# Mutating an antibody Fv against an AIG2 family protein

The target was an AIG2 family protein from Clostridiaceae, possibly a single domain of it. Its site comprised the amino terminus, several strands, and nearby loop and helix residues. All structures and binding outcomes described here were predicted from modeled complexes, and none was measured.

Target sequence: MTECIFVYGSLMDGFFNYDKYLKGKVLTSKKVKTTGKLFHMKKEGYPALLKGDDVVYGELITIKDFENNLKAMDAMEGFLGENNPDNEYNRMLIDVQLLDTDKLNNSSSIHHETIKAYAYMYNYNETKVNKDNLVYIKHGDWRKYMNT

Starting Fv: VH: DVQLQESGPSLVKPSQTLSLTCSVTGDSVTSSLQSWIRKFPGNRLEYMGYVLVSVIRNYNPSLKSRISITRDTSKNQYYLDLNSVTTEDTATYYCANLLRLYWGQGTLVTVSA VL: DIVLTQSPATLSVTPGNSVSLSCRASQSIDSDLHWYQQKSHESPRLLIKYATTLESGIPSRFSGSGSGTDFTLSINSVETEDFGMYFCQQLESLPITFGGGTKLEIK

Predicted starting complex, target first:
């Protein structure tokens, strides 16, 4: 069980789903990274996170009224339940790490702590996905991508 | 069902460190926001602080120099250390989860010579 | 710190009658106010979250209202098990703060 959520797209502070679903409900927020492979979906205007070996940046949040707001996020992300082929995103438990900027500045204090967090991973299907719609984000930072 | 249970000494002498344990049962907790709250004689409640992970913590400024909240995820336990106690620290101490709004049963700690 | 002021400090009521308990915040907390009941030697029991939302398993005779700075907990047709202490708590900003409580007692 975790009360941590990794957000990497439209749920980040400053983007449209934050104002709708998270404004006033976030208790903690920290900059974090994970491993994966990040794409932007041109038609939809929001990202897809897949498994992979790249560094992907985002925010680790905790939210007030956790169970109810997690259910609201599940609905918004199209997560209908474990192993449902109709899911748009799958809510999965992933490992994240804090970025160095929030801790002691020596190498022995580098945050090697792995934090378990929920993340909404895109439910990729090769037969249904138009690859021309995907933009590979090599640097792993959707906020940076959207500001360029 | 998640349950919280406080444990530790019921009597502590002034100037010593008060040390309490919160044990979590009913679910495996890997990254959960756990808080300490105390109720003084006379029914005043005070938020003491929380820990989420080793480096993400918040302490009430009234206690900042004296308080430490830590965790051991291998034991599903959270700890409160309050240094240099006085008789004014006599209270019932609760561990609680403020995101899910549930509380332990509380443990009375008396600070007396 | 946000100060929560509860009134009255003590409220005496005959079972079957209805009561209202007040909690006033020193600044706007929107709807981030929660109501607890605490009986002797027990932990706090959540009644109402976010000013108006009844917690699962709490009898419908309890209700909450208000937003901003003025909040009310209402109990319709008080029952003998309702006597005890009532606290409000805000989660708008850290540090989290609590009201001083209202004691509900038999008249």
């Amino acid at each position: 069980m975790t009360e941590c959520i990794f957000v990497y797209g439209s749920l980040m502070d400053g983007f449209f789903n934050y104002d709708k679903y998270l404004k006033g409900k976030v208790l903690t927020s920290k900059k974090v990274k994970t491993t994966g492979k990040l794409f932007h979906m041109k038609k939809e205007g929001y990202p897809a996170l897949l498994k992979g070996d790249d560094v992907v940046y985002g925010e680790l949040i905790t939210i007030k009224d956790f169970e109810n707001n997690l259910k609201a996020m599940d609905a918004m992300e199209g997560f209908l339940g474990e192993n449902n082929p109709d899911n748009e995103y799958n809510r999965m438990l992933i490992d994240v790490q804090l970025l160095d900027t929030d801790k002691l500045n020596n190498s022995s204090s580098i945050h090697h702590e792995t934090i378990k967090a929920y993340a909404y991973m895109y439910n990729y299907n090769e037969t249904k996905v138009n690859k021309d719609n995907l933009v590979y984000i090599k640097h792993g930072d959707w906020r940076k991508y959207m500001n360029t | 069902d998640v349950q919280l249970q406080e444990s530790g000494p019921s009597l502590v002498k002034p100037s010593q460190t008060l040390s309490l344990t919160c044990s979590v049962t009913g679910d495996s907790v890997t990254s959960s926001l756990q808080s300490w709250i105390r109720k003084f004689p006379g029914n005043r409640l005070e938020y003491m602080g929380y820990v989420l992970v080793s480096v993400i913590r918040n302490y009430n400024p009234s206690l900042k120099s004296r308080i430490s909240i830590t965790r051991d995820t291998s034991k599903n336990q959270y700890y409160l250390d309050l240094n240099s106690v006085t008789t004014e620290d006599t209270a019932t101490y609760y561990c609680a989860n403020l995101l899910r709004l549930y509380w332990g049963q509380g443990t009375l700690v008396t600070v007396s010579a | 710190d946000i100060v929560l002021t509860q009134s009255p400090a003590t409220l005496s009521v005959t079972p079957g009658n209805s009561v209202s308990l007040s909690c006033r915040a020193s600044q706007s907390i929107d709807s981030d106010l929660h109501w607890y009941q605490q009986k002797s030697h027990e932990s706090p029991r959540l009644l109402i979250k976010y000013a108006t939302t009844l917690e699962s398993g709490i009898p419908s005779r309890f209700s909450g209202s208000g937003s901003g700075t003025d909040f009310t907990l209402s109990i319709n047709s008080v029952e003998t098990e309702d006597f005890g202490m009532y606290f409000c708590q805000q989660l708008e900003s850290l540090p989290i703060t609590f009201g001083g409580g209202t004691k509900l007692e038999i008249k």

Numbering runs sequentially along each chain and follows no antibody scheme. Binder residues are marked heavy or light. Each variant was made from, and compared with, the incumbent, the best design up to that point.

1. Heavy L99E + R100V changed two CDR-H3 residues. The leucine had packed against target E3, L27 and T62, while the arginine touched target M1 and F66 and formed salt bridges with E3 and E67. The variant showed greatly reduced predicted binding. It had no reliable pose, but removing a positive charge and adding a negative one probably suited this acidic patch poorly.

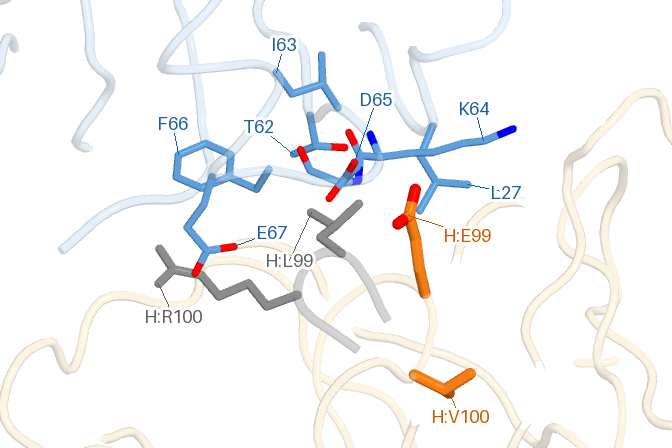
Heavy L99E + R100V laid onto the incumbent's pose, with old side chains gray, new ones orange, and target residues, including L27, T62 and E67, blue. Here and below, any dashes link polar atoms that lie close in one sampled model; the discussion ignores those that don't recur across predictions.

2. Heavy I56V + N97D shortened a CDR-H2 isoleucine resting on target K30 and replaced a CDR-H3 asparagine hydrogen-bonded to target E3. The computed effect was strongly unfavorable for binding, and the complex could not be placed with confidence. Aspartate lacks asparagine's hydrogen-bond donor and may have repelled E3, though the two mutations were not separated.

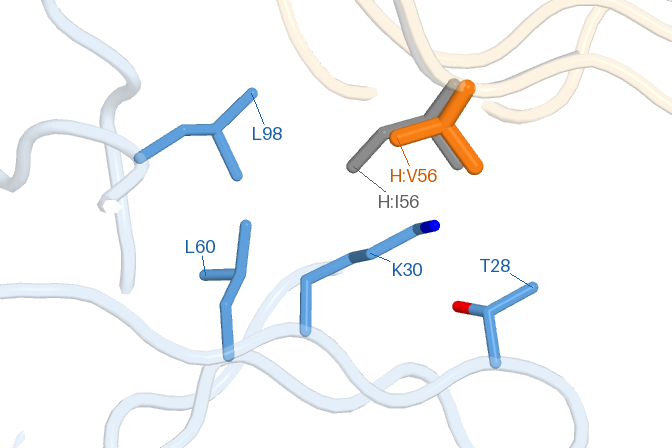
Heavy I56V near target T28, K30, L60 and L98.

3. Heavy Y50T replaced a CDR-H2 tyrosine that lay against target T28. The predicted consequence was severely weakened binding, with no dependable pose. The large ring may have supported the antibody's own binding surface in a way that threonine could not.

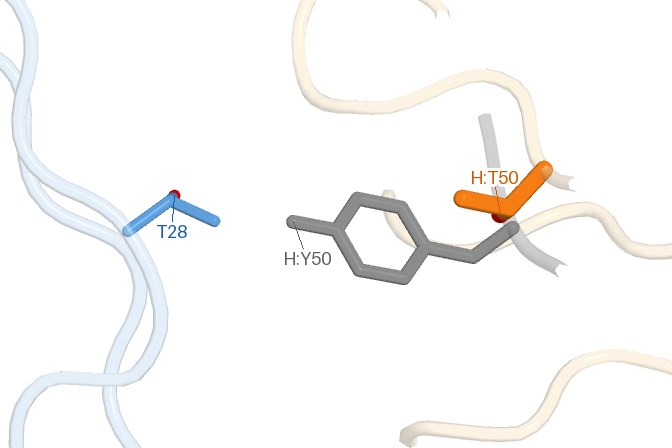
Heavy Y50T beside target T28.

4. Light Y50F removed the hydroxyl from a CDR-L2 tyrosine that packed against target K64 and D65 and hydrogen-bonded to the D65 backbone. In the prediction, the variant performed better than the incumbent and took its place. The ring kept its packing without the hydrogen bond, while light D32 gained packing with target K64, and light L91 with target L27. Losing the hydroxyl perhaps let the light chain settle more snugly.

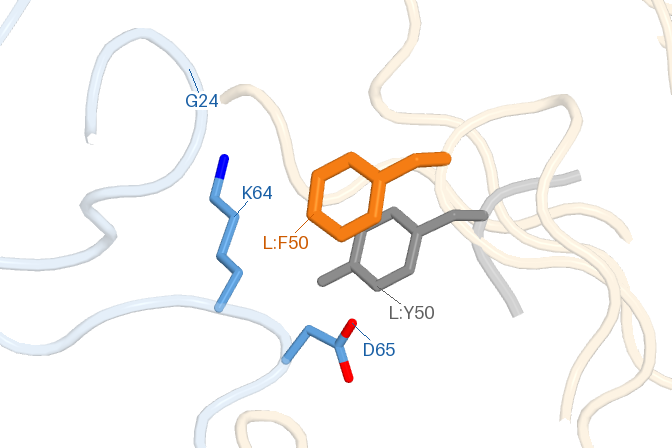
Light Y50F with target G24, K64 and D65.

5. Heavy I56D + N97D replaced the isoleucine, which now touched target L98, and the asparagine bonded to target E3. What the pair produced was far weaker modeled binding. Heavy D56 formed a salt bridge with target K30, but heavy D97 sat close to the like-charged E3. Heavy S32 also lost its hydrogen bond to E3, and heavy V55 its contact with L98. Repulsion and lost contacts probably outweighed the new bridge.

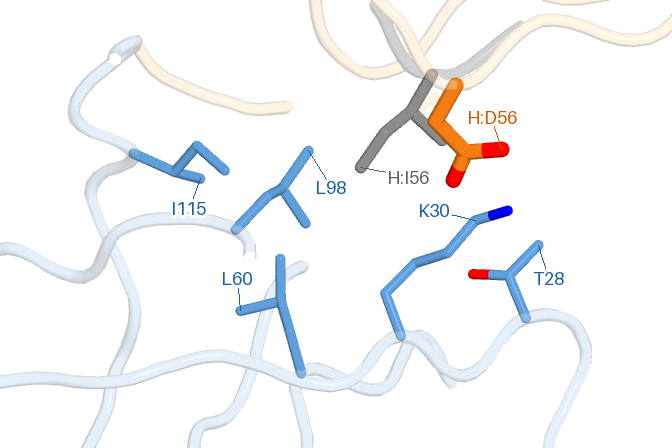
Heavy I56D among target K30, L60, L98 and I115.

6. Heavy Y50V put a small hydrophobic side chain where the tyrosine met target T28. By the model's reckoning, the variant was a far weaker binder than the incumbent. No trustworthy pose emerged. Hydrophobic character alone apparently could not stand in for the ring's size and shape.

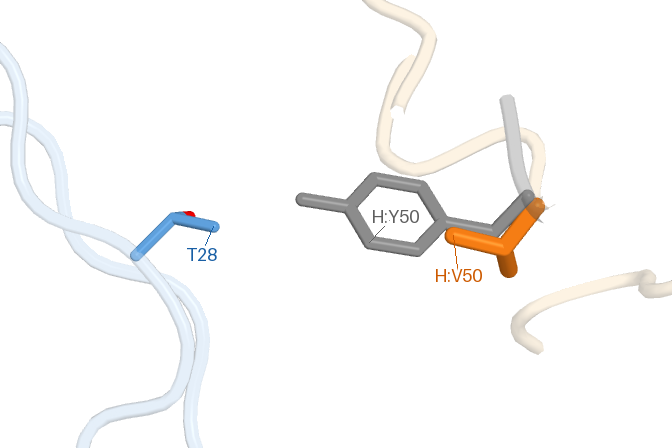
Heavy Y50V beside target T28.

7. Heavy S31G + light F50Y removed a CDR-H1 serine whose backbone bonded to target T2 and E3, and restored the hydroxyl on the ring against target K64 and D65. The variant showed reduced predicted binding. The glycine kept the backbone bonds and added one with target M1. The tyrosine regained its bond to D65 but no longer packed against K64, and light L91 lost target L27. Reversal of the earlier light-chain gain was the likelier cause.

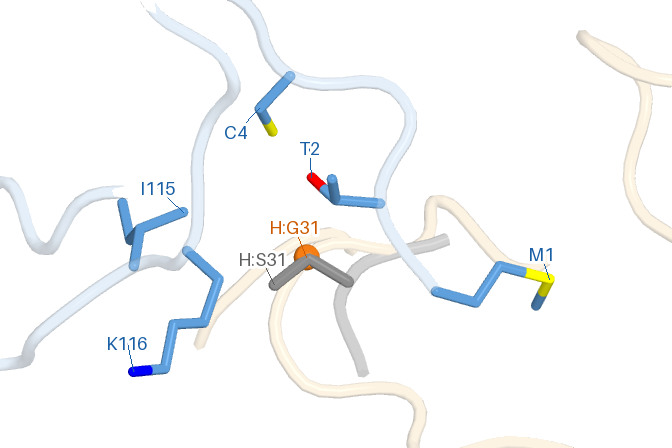
Heavy S31G near target M1, T2, C4 and K116.

8. Heavy L33Y + L99M changed two leucines that touched target L27. The first also bonded through its backbone to target E3, while the second packed against E3 and T62 and made backbone bonds with D65 and F66. The computed effect on binding was strongly unfavorable. The backbone bonds and L27 contacts survived, but the methionine traded target E3 and T62 for I63 and K64. Contacts gained by heavy S31 and R71 did not compensate. Either new side chain may have fitted poorly.

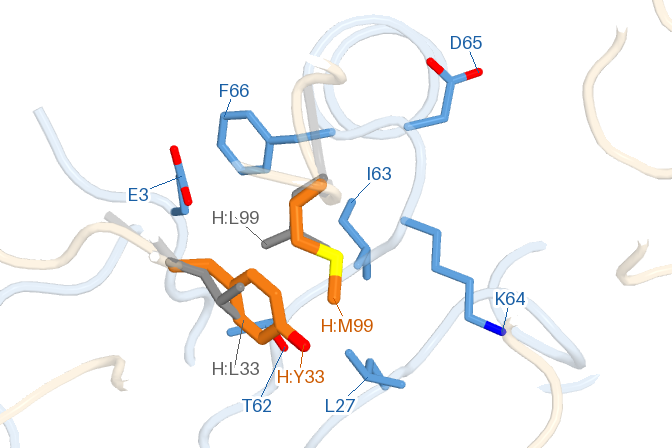
Heavy L33Y + L99M with target E3, L27, T62, I63 and K64.

9. Heavy R100Y + Y102H replaced the arginine that lay against target M1, E3 and F66 and bridged to E3, along with a tyrosine lacking any stable target contact. The variant was predicted to perform far worse than the incumbent. Heavy Y100 packed against target E3, F66 and E67, and heavy H102 found no lasting partner. The lost salt bridge seemed the likeliest cause, although an indirect effect of the histidine remained possible.

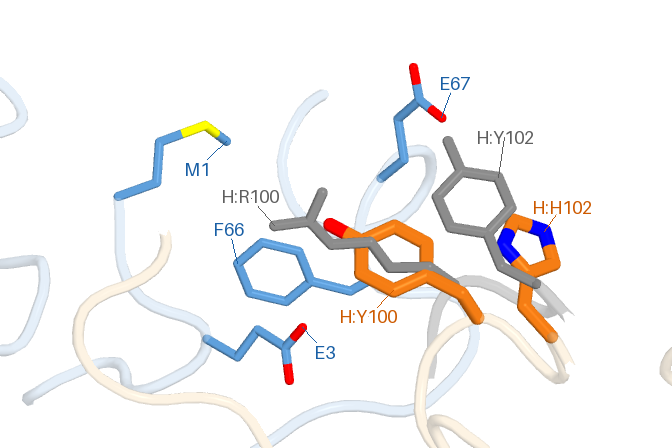
Heavy R100Y + Y102H with target M1, E3, F66 and E67.

10. Heavy I56V + N97K trimmed the side chain on target L98 and put a positive charge in place of the amide bonded to target E3. This produced weaker computed binding. The valine lay against target K30, while the lysine only grazed E3. Heavy T30 lost its hydrogen bonds to target M1, and heavy R100 its packing with E3, though heavy S31 and R71 gained contacts. Despite its complementary charge, lysine may have been too long for this space.

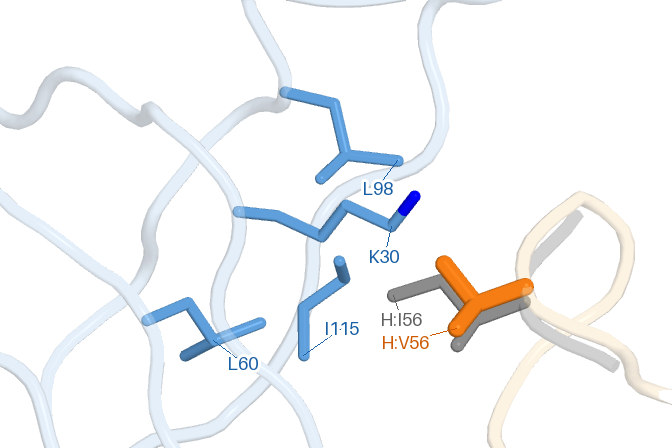
Heavy I56V near target K30, L60, L98 and I115.

11. Heavy Y50P + L99G removed the ring on target T28 and the leucine that touched target E3, L27 and T62 and bonded to the backbone of D65 and F66. The model rated the variant a far weaker binder than the incumbent and gave it no credible pose. Both mutations removed bulk and altered backbone flexibility, so either could have been responsible.

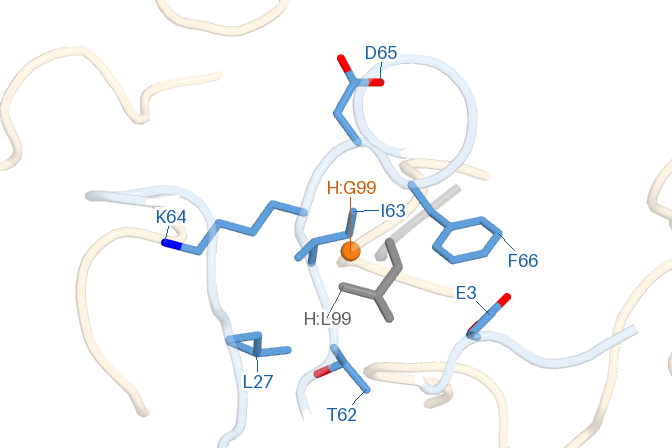
Heavy L99G laid onto the incumbent's pose near target E3, L27 and T62.

12. Heavy S31G, this time alone, replaced the serine whose backbone bonded to target T2 and E3. The variant showed essentially unchanged predicted binding, and the incumbent stayed. Glycine kept those bonds and added one with target M1, while light L91 lost target L27. The position appeared to work mainly through its backbone, which pointed to light F50Y as the liability in variant 7.

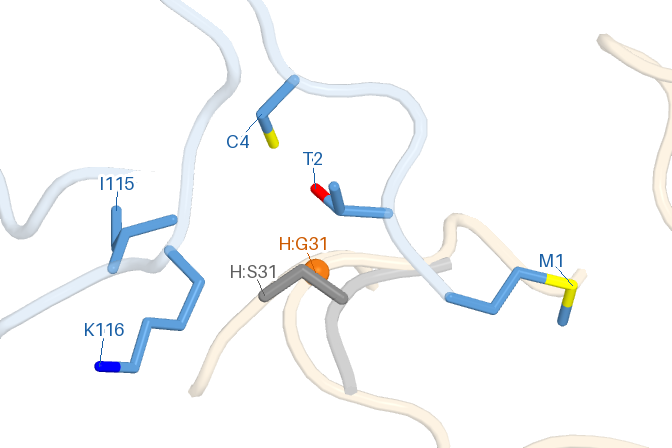
Heavy S31G with target M1, T2, I115 and K116.

13. Heavy Y50H put a smaller, more polar ring in place of the tyrosine on target T28. The modeled effect was unfavorable for binding. Histidine held no persistent target contact. The loss was milder than with threonine or valine, suggesting that a ring preserved part of tyrosine's structural role.

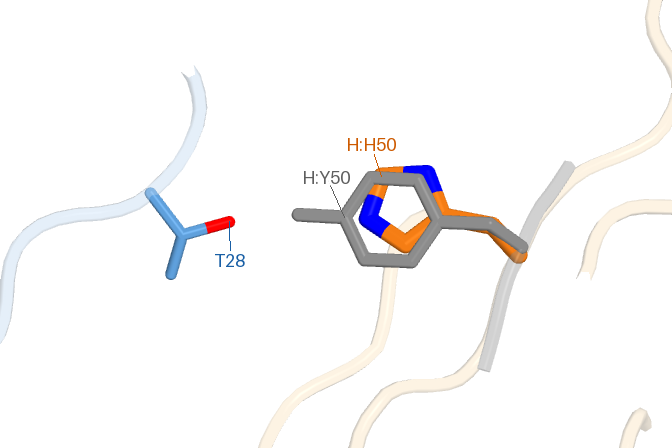
Heavy Y50H beside target T28.

14. Heavy S28R + S54N changed a CDR-H1 serine that only brushed target M1 and a CDR-H2 serine hydrogen-bonded to target E113. The predicted consequence was strengthened binding, and the variant became the incumbent. Heavy R28 bonded backbone to backbone with M1, and heavy N54 bonded through its backbone to E113, while heavy Y50 lost its contact with target T28. Because the bonds used the main chain, better loop placement was a plausible reason, but neither mutation could be credited alone.

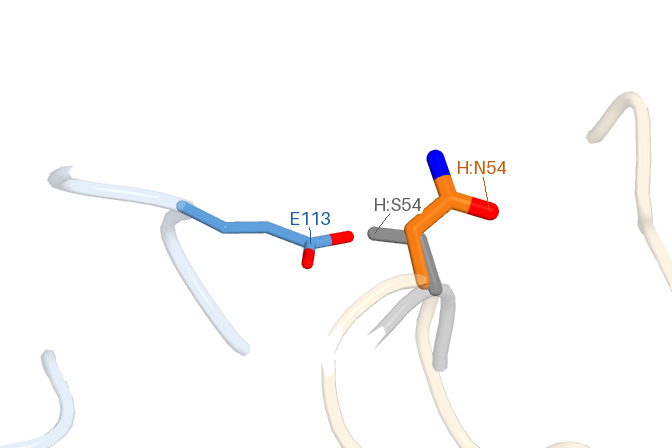
Heavy S54N beside target E113.

15. Heavy L99F + R100G enlarged the leucine nestled among target E3, L27, T62 and K64, and removed the arginine that bridged to target E3 and E67 and contacted M1, T2 and F66. In the model, the variant performed far worse than the incumbent, and its pose was unresolved. Crowding by phenylalanine, loss of charge and a looser loop could each have contributed.

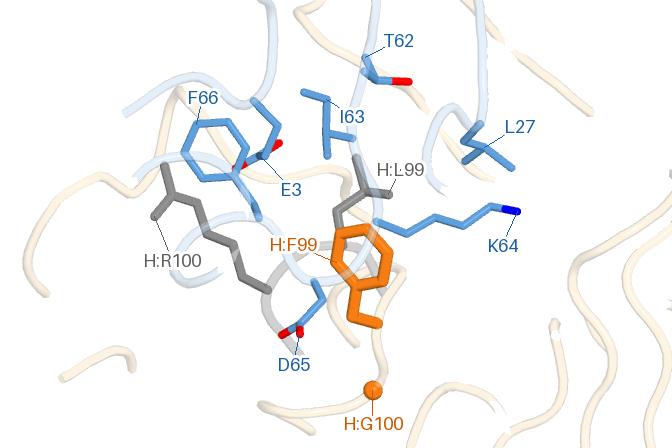
Heavy L99F + R100G laid onto the incumbent's pose near target E3, L27, T62, F66 and E67.

16. Heavy L52G deleted a CDR-H2 side chain that rested on target C4 and T62. What it produced was far weaker predicted binding, without a reliable pose. Glycine probably left that patch uncovered and may also have loosened the loop.

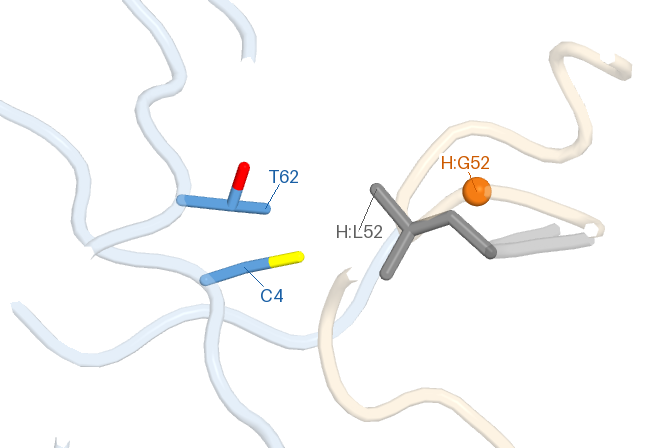
Heavy L52G laid onto the incumbent's pose beside target C4 and T62.

The best design overall was variant 14, carrying heavy S28R + S54N and light Y50F. It was predicted to bind far better than the starting Fv, and its interface was modeled with confidence.

Final Fv: VH: DVQLQESGPSLVKPSQTLSLTCSVTGDRVTSSLQSWIRKFPGNRLEYMGYVLVNVIRNYNPSLKSRISITRDTSKNQYYLDLNSVTTEDTATYYCANLLRLYWGQGTLVTVSA VL: DIVLTQSPATLSVTPGNSVSLSCRASQSIDSDLHWYQQKSHESPRLLIKFATTLESGIPSRFSGSGSGTDFTLSINSVETEDFGMYFCQQLESLPITFGGGTKLEIK

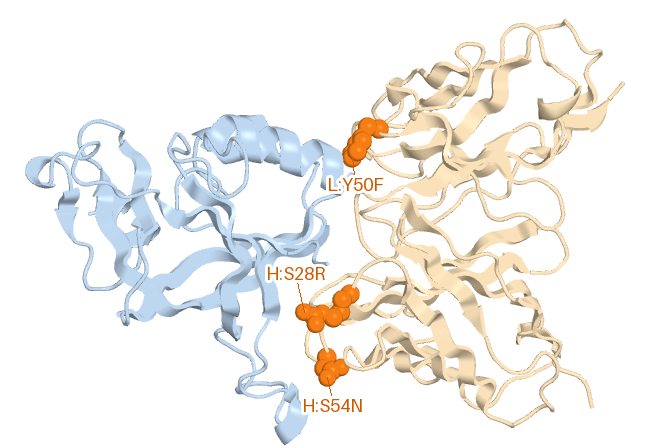
The whole final complex, with the target pale blue, the binder pale orange, and the side chains changed by heavy S28R + S54N and light Y50F as orange spheres.

The predictions favored a binder that surrounded target E3 with a positive arginine at heavy 100, a neutral amide at heavy 97, and hydrogen bonds from heavy S32 and the heavy L33 backbone. They favored keeping leucine at heavy 52, against target C4 and T62, and at heavy 99, against target L27 and T62. The evidence for heavy 33, 97, 99 and 100 came only from paired mutations. Heavy 50 did best as tyrosine, a preference its target contacts did not explain.

CDR-H1 held the target's amino terminus largely through backbone bonds and tolerated glycine at heavy 31, while heavy R28 and N54 were favored as a pair. Target K64 and D65 were best met by phenylalanine at light 50, flanked by the complementary charges of light D32 and K49. The predictions argued against placing acidic side chains near target E3, giving up the charge at heavy 100, and shrinking heavy 50 or 52.